Redesigning a minibinder for a Vibrio PTS subunit

The target is PTS sugar transporter subunit IIA from Vibrio: MMGEYQTKQGVLVEIFQGQVRIAMGGLVVTDKVENIHAITINALDGSSSFYLAVDDSNALLFVEDLAELEAVAQVLGIEVEKG

The starting binder is: SKEKIDELIEEIKKNIEEEYNKVKEELSEDDKKKFDELIKELDEAIKNLGYDKESLDKVIDKVYKASQILGYYGDPTIQVKMVAKAHKLRKALQ

Predicted starting complex, target first:
Amino acid sequence: MMGEYQTKQGVLVEIFQGQVRIAMGGLVVTDKVENIHAITINALDGSSSFYLAVDDSNALLFVEDLAELEAVAQVLGIEVEKG
Amino acid sequence: SKEKIDELIEEIKKNIEEEYNKVKEELSEDDKKKFDELIKELDEAIKNLGYDKESLDKVIDKVYKASQILGYYGDPTIQVKMVAKAHKLRKALQ
């Protein structure tokens, strides 16, 4: 399976046969798709924020809105986890 | 596997304790009381863990609520990290 998505901030997310590549400027992060997490955070103040978390690099990548996070999650074939 | 679940729970408890120790002097009296109650409930949920979805969801619920308080007073990324660990817990159950 192959897919890709580019965020509004220019982060490129690609998947090929269960391997995920995330390119952010000059930085490239790779992990197995099972180690990528699409996350919605509800803060104490009632605000919401959206992230991709990558286990092996401990990278947290901000995603601008829910629609974009859902689009990335769909490309990766993962569910959005709500906290 | 049960071993993976136990390992992840130990990591979660350690991370929560570490983050709490960084910020406990800054918590309001109300939030400190709320946090202490949440940790007590978390420990009870872990003690009663039957390695099924329902009992695991009780553990995860307390982790989320505790991390929400910690993220407000300290490093907000603790919330994201705990949600990611909760996701791994659910996967390990399968």

All structures and binding outcomes here come from computed predictions, not measurements.

If you tried p.Gln68Trp + p.Gln79Val in the binder, what outcome would you anticipate? A large predicted decline, so the parent sequence stays. Gln68 in helix 3 and Gln79 in helix 4 both hydrogen-bond to the backbone of target Asn42. Bulky tryptophan and nonpolar valine probably cannot reproduce those bonds, and the mutant finds no reliable placement.

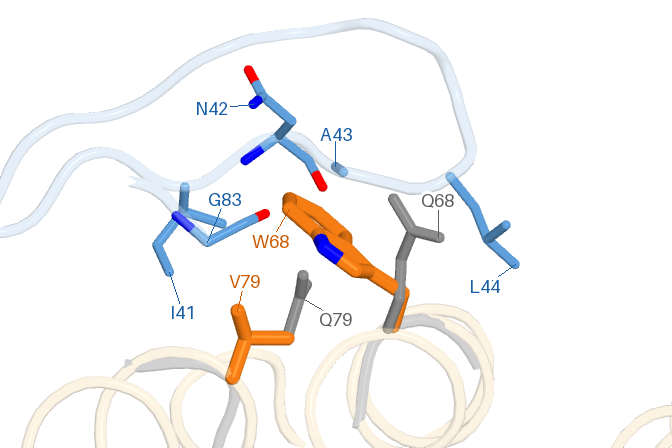
p.Gln68Trp + p.Gln79Val overlaid on the parent pose near target Asn42, with old side chains gray, new ones orange and target residues blue. These views use one predicted model apiece and draw its polar contacts as dashes; some don't hold up in repeat predictions, and the text doesn't count them.

Is p.Tyr72Lys + p.Gln79Glu worth making? Probably not; binding is predicted to fall sharply. Tyr72 in helix 3 rests against target loop residue Leu44, and lysine lacks its broad ring. Glutamate keeps glutamine's shape but cannot donate a hydrogen bond. Either change could explain the uncertain docking.

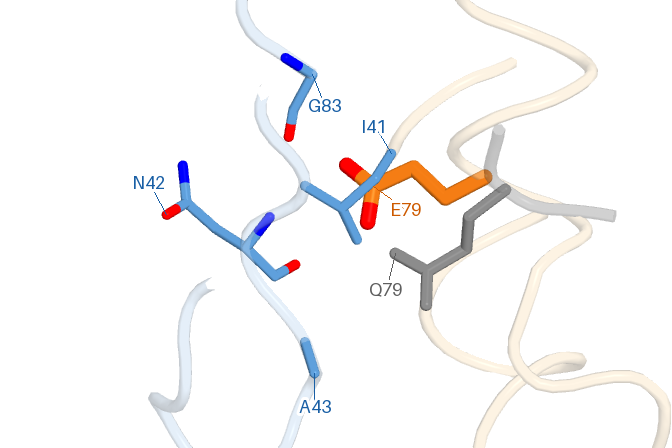
p.Gln79Glu overlaid on the parent pose beside target Ile41 and Asn42.

Would p.Gln68Asp + p.Arg90Leu give a stronger or weaker binder? Much weaker, by prediction, with no dependable pose. Aspartate is shorter than Gln68, which reaches target Asn42, Ala43 and Leu44. Leucine in helix 4 cannot keep Arg90's salt bridge to target Glu81.

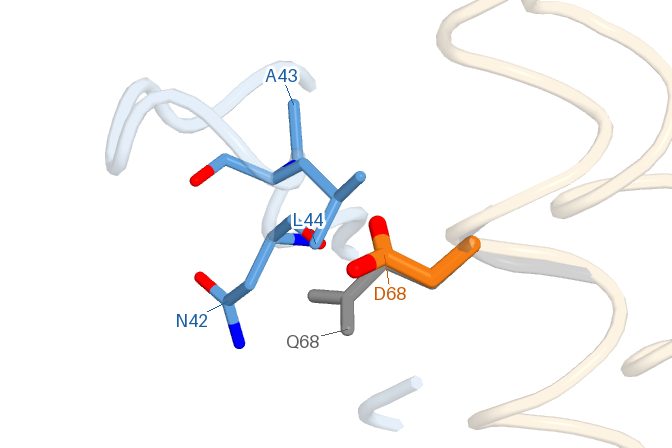
p.Gln68Asp overlaid on the parent pose near target Asn42, Ala43 and Leu44.

What would you expect from p.Val80Asn + p.Arg90Ala? A steep decline in predicted binding. Val80 in helix 4 sits among target strand residues Ile39, Ile41, Tyr51 and Leu60, a greasy patch likely to disfavor asparagine's amide. Alanine also forfeits the salt bridge, and no clear pose emerges.

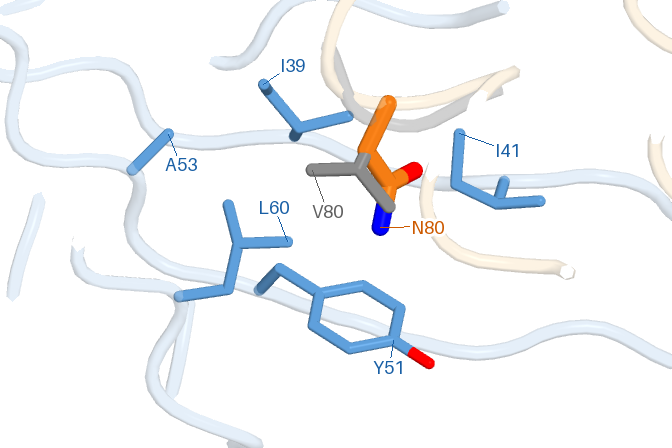
p.Val80Asn overlaid on the parent pose among target Ile39, Ile41, Tyr51 and Leu60.

Does p.Tyr72Phe + p.Arg90His pay off? Probably not; binding is predicted to fall, though less drastically. Phenylalanine keeps a ring to offer target Leu44, while short, mostly neutral histidine is a poor stand-in for arginine opposite target Glu81. With the placement uncertain, neither can be singled out.

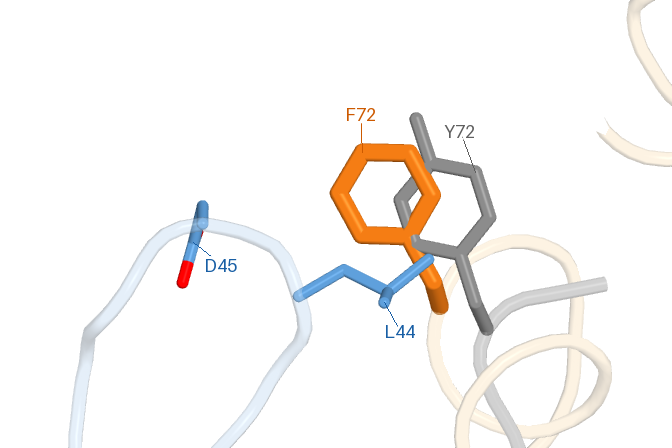
p.Tyr72Phe beside target Leu44 and Asp45.

Is the binder stronger or weaker with p.Gln68Asn + p.Gln79Glu? Far weaker, the prediction says, and without a settled pose. Both replacements look conservative, but one shortens an amide's reach and the other removes a donor. The bonds to target Asn42 may need both length and chemistry preserved.

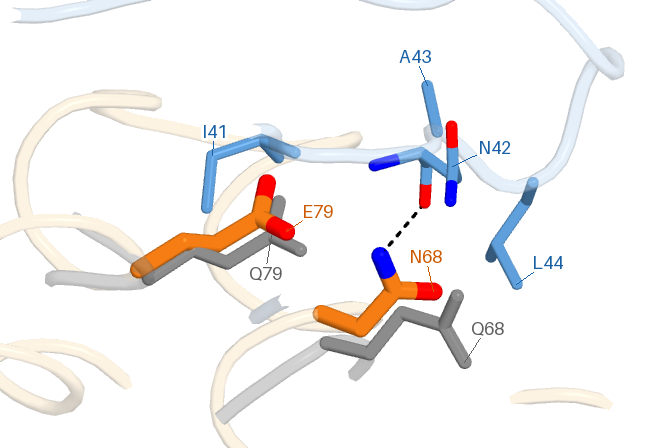
p.Gln68Asn + p.Gln79Glu near target Ile41, Asn42, Ala43 and Leu44.

What do you anticipate for p.Val80Leu + p.Val83Arg? A large predicted decline. Val83, a helical turn beyond Val80, touches target Ile39, Ile41 and Glu81. Arginine could in principle pair with that glutamate, but enlarging both valines may crowd the strands. No trustworthy complex is modelled.

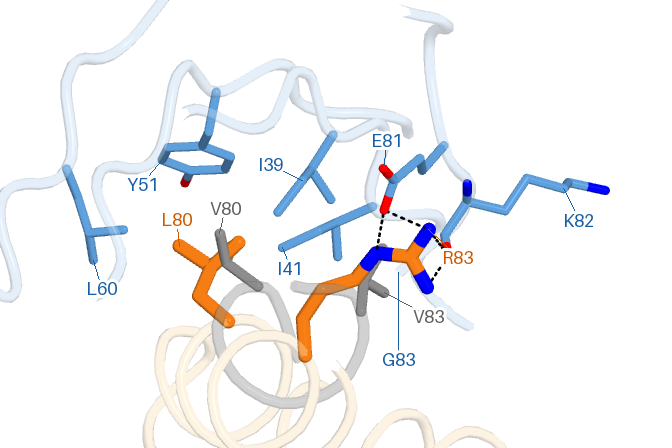
p.Val80Leu + p.Val83Arg near target Ile39, Ile41, Tyr51 and Glu81.

Is p.Tyr64His + p.Pro76Gln worthwhile? Probably, yes; a gain in binding is predicted, and this becomes the parent sequence. Histidine in helix 3 keeps tyrosine's contact with target Gly83. In helix 4, Pro76 has no lasting contact, whereas glutamine lies against target Ile41 and hydrogen-bonds to target Ser49 and Tyr51. Those bonds are a plausible cause, although the replacements are not tested separately.

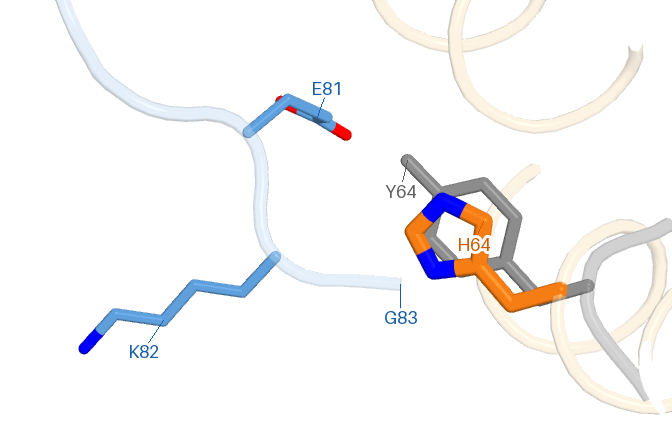
p.Tyr64His near target Glu81, Lys82 and Gly83.

Would you call p.Ile69Trp + p.Val80Leu stronger or weaker? Much weaker in prediction, with no secure pose. Ile69 in helix 3 has no regular target contact, so tryptophan might disturb the binder's own packing. Leucine may also fit poorly where valine meets target Ile41, Tyr51 and Leu60.

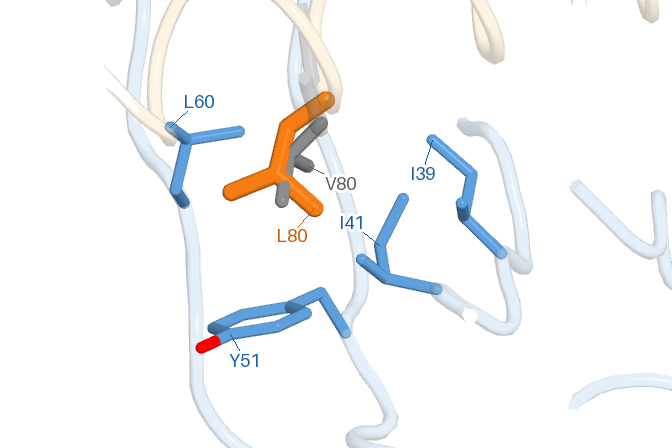
p.Val80Leu among target Ile39, Ile41, Tyr51 and Leu60.

What outcome would p.His64Tyr + p.Lys91Glu bring? A predicted improvement, and both replacements carry forward. The restored tyrosine still touches target Gly83. Glutamate, late in helix 4, gives up lysine's hydrogen bond to the backbone of target Glu34. Binder His87 switches its hydrogen bond from target His37 to Glu81, and binder Val83 loses target Ile41. These contacts do not readily explain the gain.

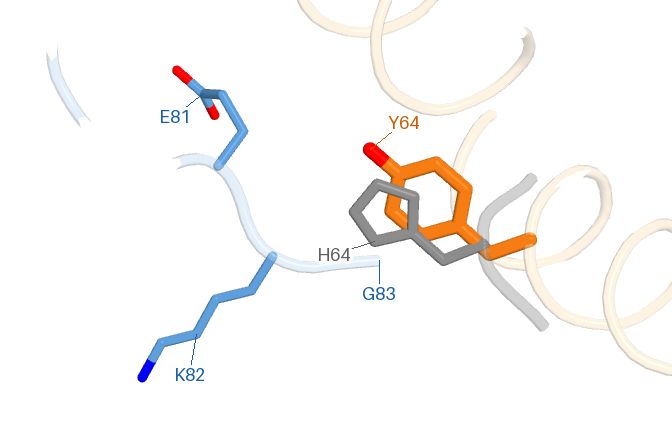
p.His64Tyr near target Glu81, Lys82 and Gly83.

Is p.Gln68Asn + p.Val80Thr worth a try? Probably not; predicted binding drops steeply and the docking becomes unreliable. Threonine matches valine's shape but brings a hydroxyl to the hydrophobic patch, while asparagine may fall short of target Asn42.

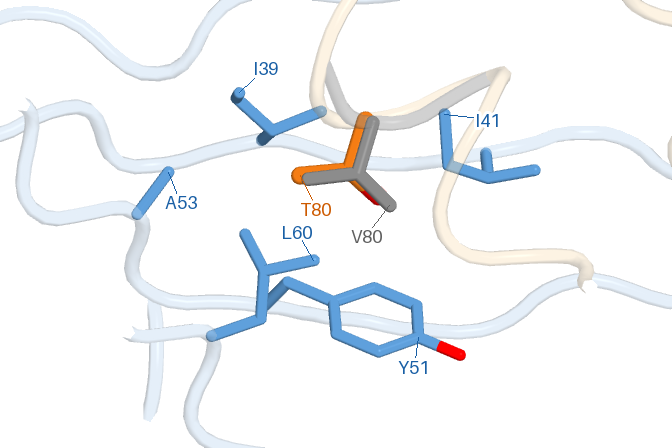
p.Val80Thr overlaid on the parent pose among target Ile41, Tyr51 and Leu60.

Does p.Val80Leu + p.His87Lys strengthen or weaken binding? It is predicted to weaken it greatly. Leucine gains target Ile39 but loses Leu60, which binder Thr77 also stops touching. Lysine in helix 4 still lies against target His37 and Glu81, but hydrogen-bonds to the former instead of the latter. Every mutant with Leu80 so far fares badly, suggesting a fit tailored to valine, though it is never changed alone.

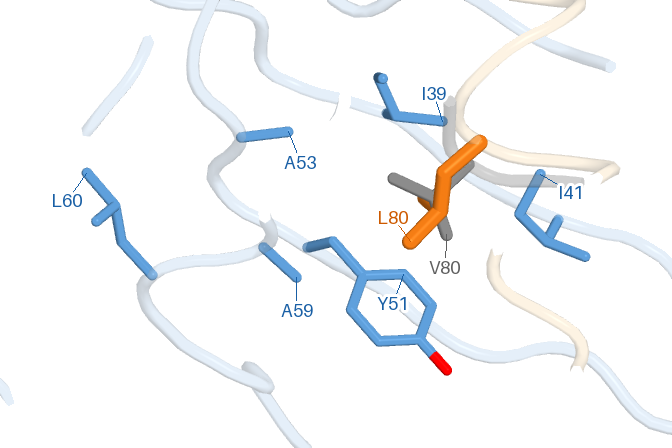
p.Val80Leu among target Ile39, Ile41, Tyr51 and Leu60.

What would you anticipate from p.Tyr64Lys + p.Tyr72Lys? A large predicted decline. Lys64 only grazes target Lys82 and Gly83, and Lys72 keeps target Leu44 but loses tyrosine's contact with Asp45. Binder Gln68 loses target Ala43, binder Gln79 loses its backbone bond, and binder Glu11 nears the like-charged target Asp56. The rings may help hold the neighboring contacts in place.

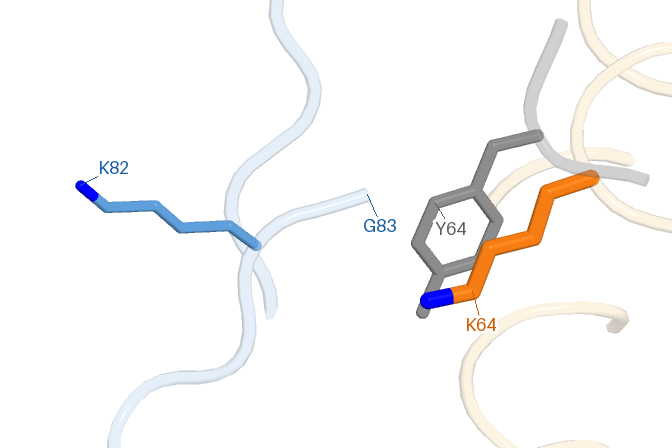
p.Tyr64Lys beside target Lys82 and Gly83.

Is there anything to gain from p.Gln68Asp + p.Val80Asn? Probably not; binding is expected to fall heavily, and no convincing pose remains. Aspartate cannot donate a bond to the backbone of target Asn42, and asparagine's amide would likely be buried against hydrophobic target Ile41 and Leu60.

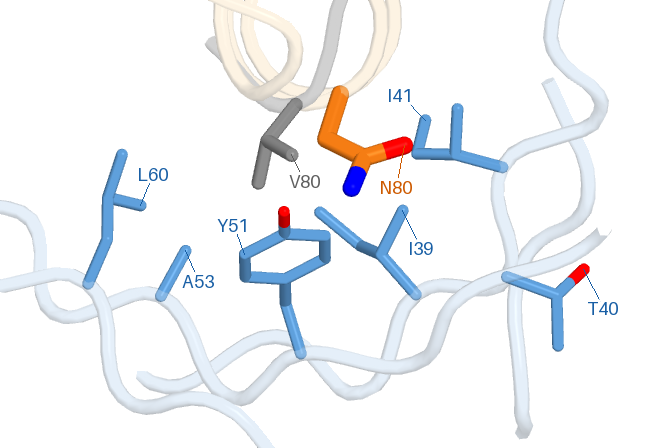
p.Val80Asn overlaid on the parent pose near target Ile41, Tyr51 and Leu60.

Would p.Tyr72Arg + p.Gln79Tyr bind more strongly or more weakly? Far more weakly, as computed, with its placement unresolved. Arginine might pair with target Asp45 but sacrifices the ring against Leu44. Tyrosine is probably too bulky to mimic Gln79 beside target Ile41 and Asn42.

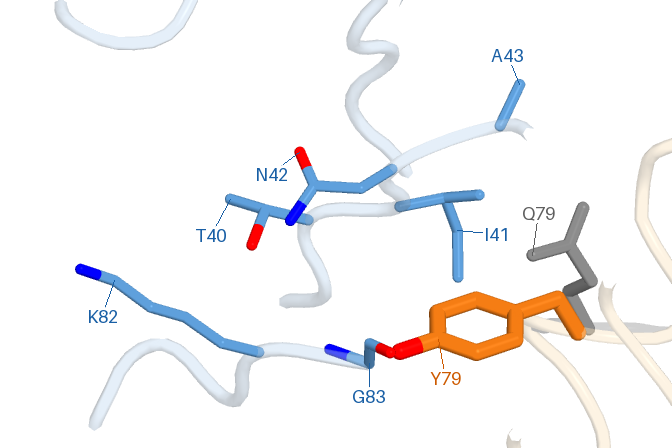
p.Gln79Tyr overlaid on the parent pose near target Ile41, Asn42 and Ala43.

How would you expect p.Tyr64Glu + p.Lys81Leu to fare? Predicted binding declines sharply. Glutamate merely brushes target Lys82 and Gly83, where tyrosine sits against the glycine. Leucine in helix 4 skims target Ser57, replacing a lysine with no persistent contact. Since neither charge does well at position 64, a ring may matter more there.

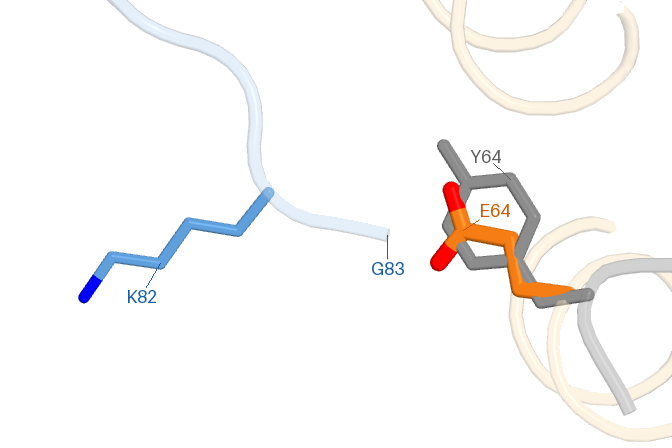
p.Tyr64Glu beside target Lys82 and Gly83.

Is p.Tyr72His + p.Lys88Asn a useful change? Probably not; a large loss is predicted. Histidine reaches target Leu44 but not Asp45. In helix 4, Lys88 forms a salt bridge with target Asp55 and a hydrogen bond to Asn35, whereas neutral asparagine only hydrogen-bonds to Asp55. Binder Gln79 also loses its backbone bond, and binder His87 leaves target Glu81, suggesting a wider loosening.

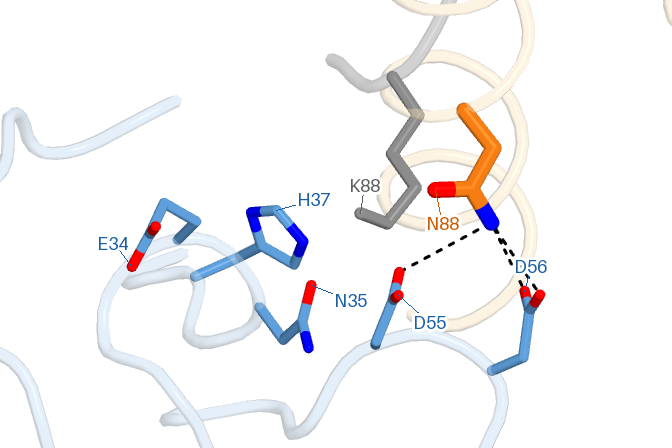
p.Lys88Asn near target Asn35, His37 and Asp55.

Would p.Glu29Pro + p.Ala84Ile make a stronger or weaker binder? Stronger, by prediction, and both replacements are kept. Position 29 in helix 2 has no sustained target contact before or after. In helix 4, Ala84 touches only target His37, while isoleucine also reaches Ile39. Wider hydrophobic coverage is a plausible reason, though proline could contribute through the binder's fold.

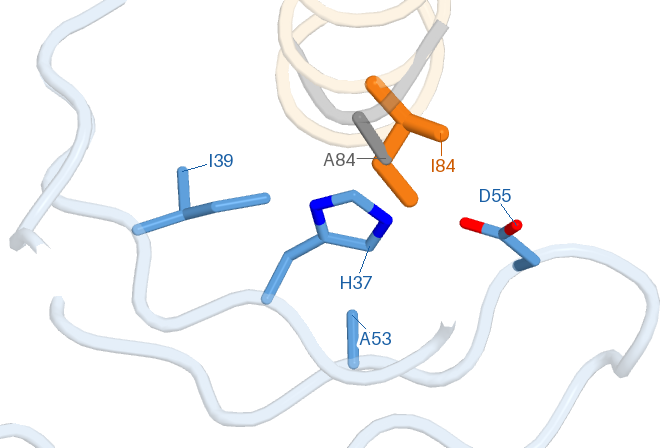
p.Ala84Ile near target His37 and Ile39.

The best design carries p.Glu29Pro + p.Pro76Gln + p.Ala84Ile + p.Lys91Glu, has a confidently modelled interface and is predicted to bind far better than the start: SKEKIDELIEEIKKNIEEEYNKVKEELSPDDKKKFDELIKELDEAIKNLGYDKESLDKVIDKVYKASQILGYYGDQTIQVKMVIKAHKLREALQ

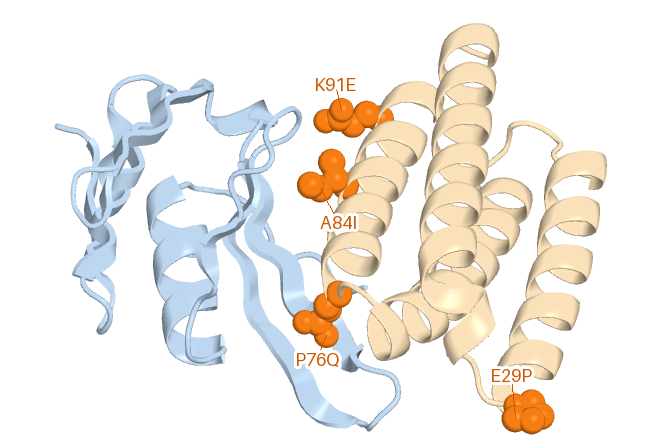
The final complex, with the target pale blue, the binder pale orange and side chains that differ from the start as orange spheres.

The predictions favor a binder whose helix 4 covers the target's hydrophobic strands with branched side chains: Val80 on Ile41, Tyr51 and Leu60, and Val83 and Ile84 on Ile39, with Thr77 also meeting Leu60. They favor glutamines at 68 and 79 for the backbone of target Asn42, and at 76 for target Ser49 and Tyr51. Binder Tyr64 and Tyr72 supply rings against target Gly83 and Leu44, while binder His87 bonds to target Glu81 and binder Lys88 pairs with target Asp55.

The predictions disfavor polar or larger residues at 80, the substitutes tried for Gln68, Gln79 and Tyr72, charge at 64 and loss of charge at 88. Because every mutant pairs two replacements, these preferences remain inferences.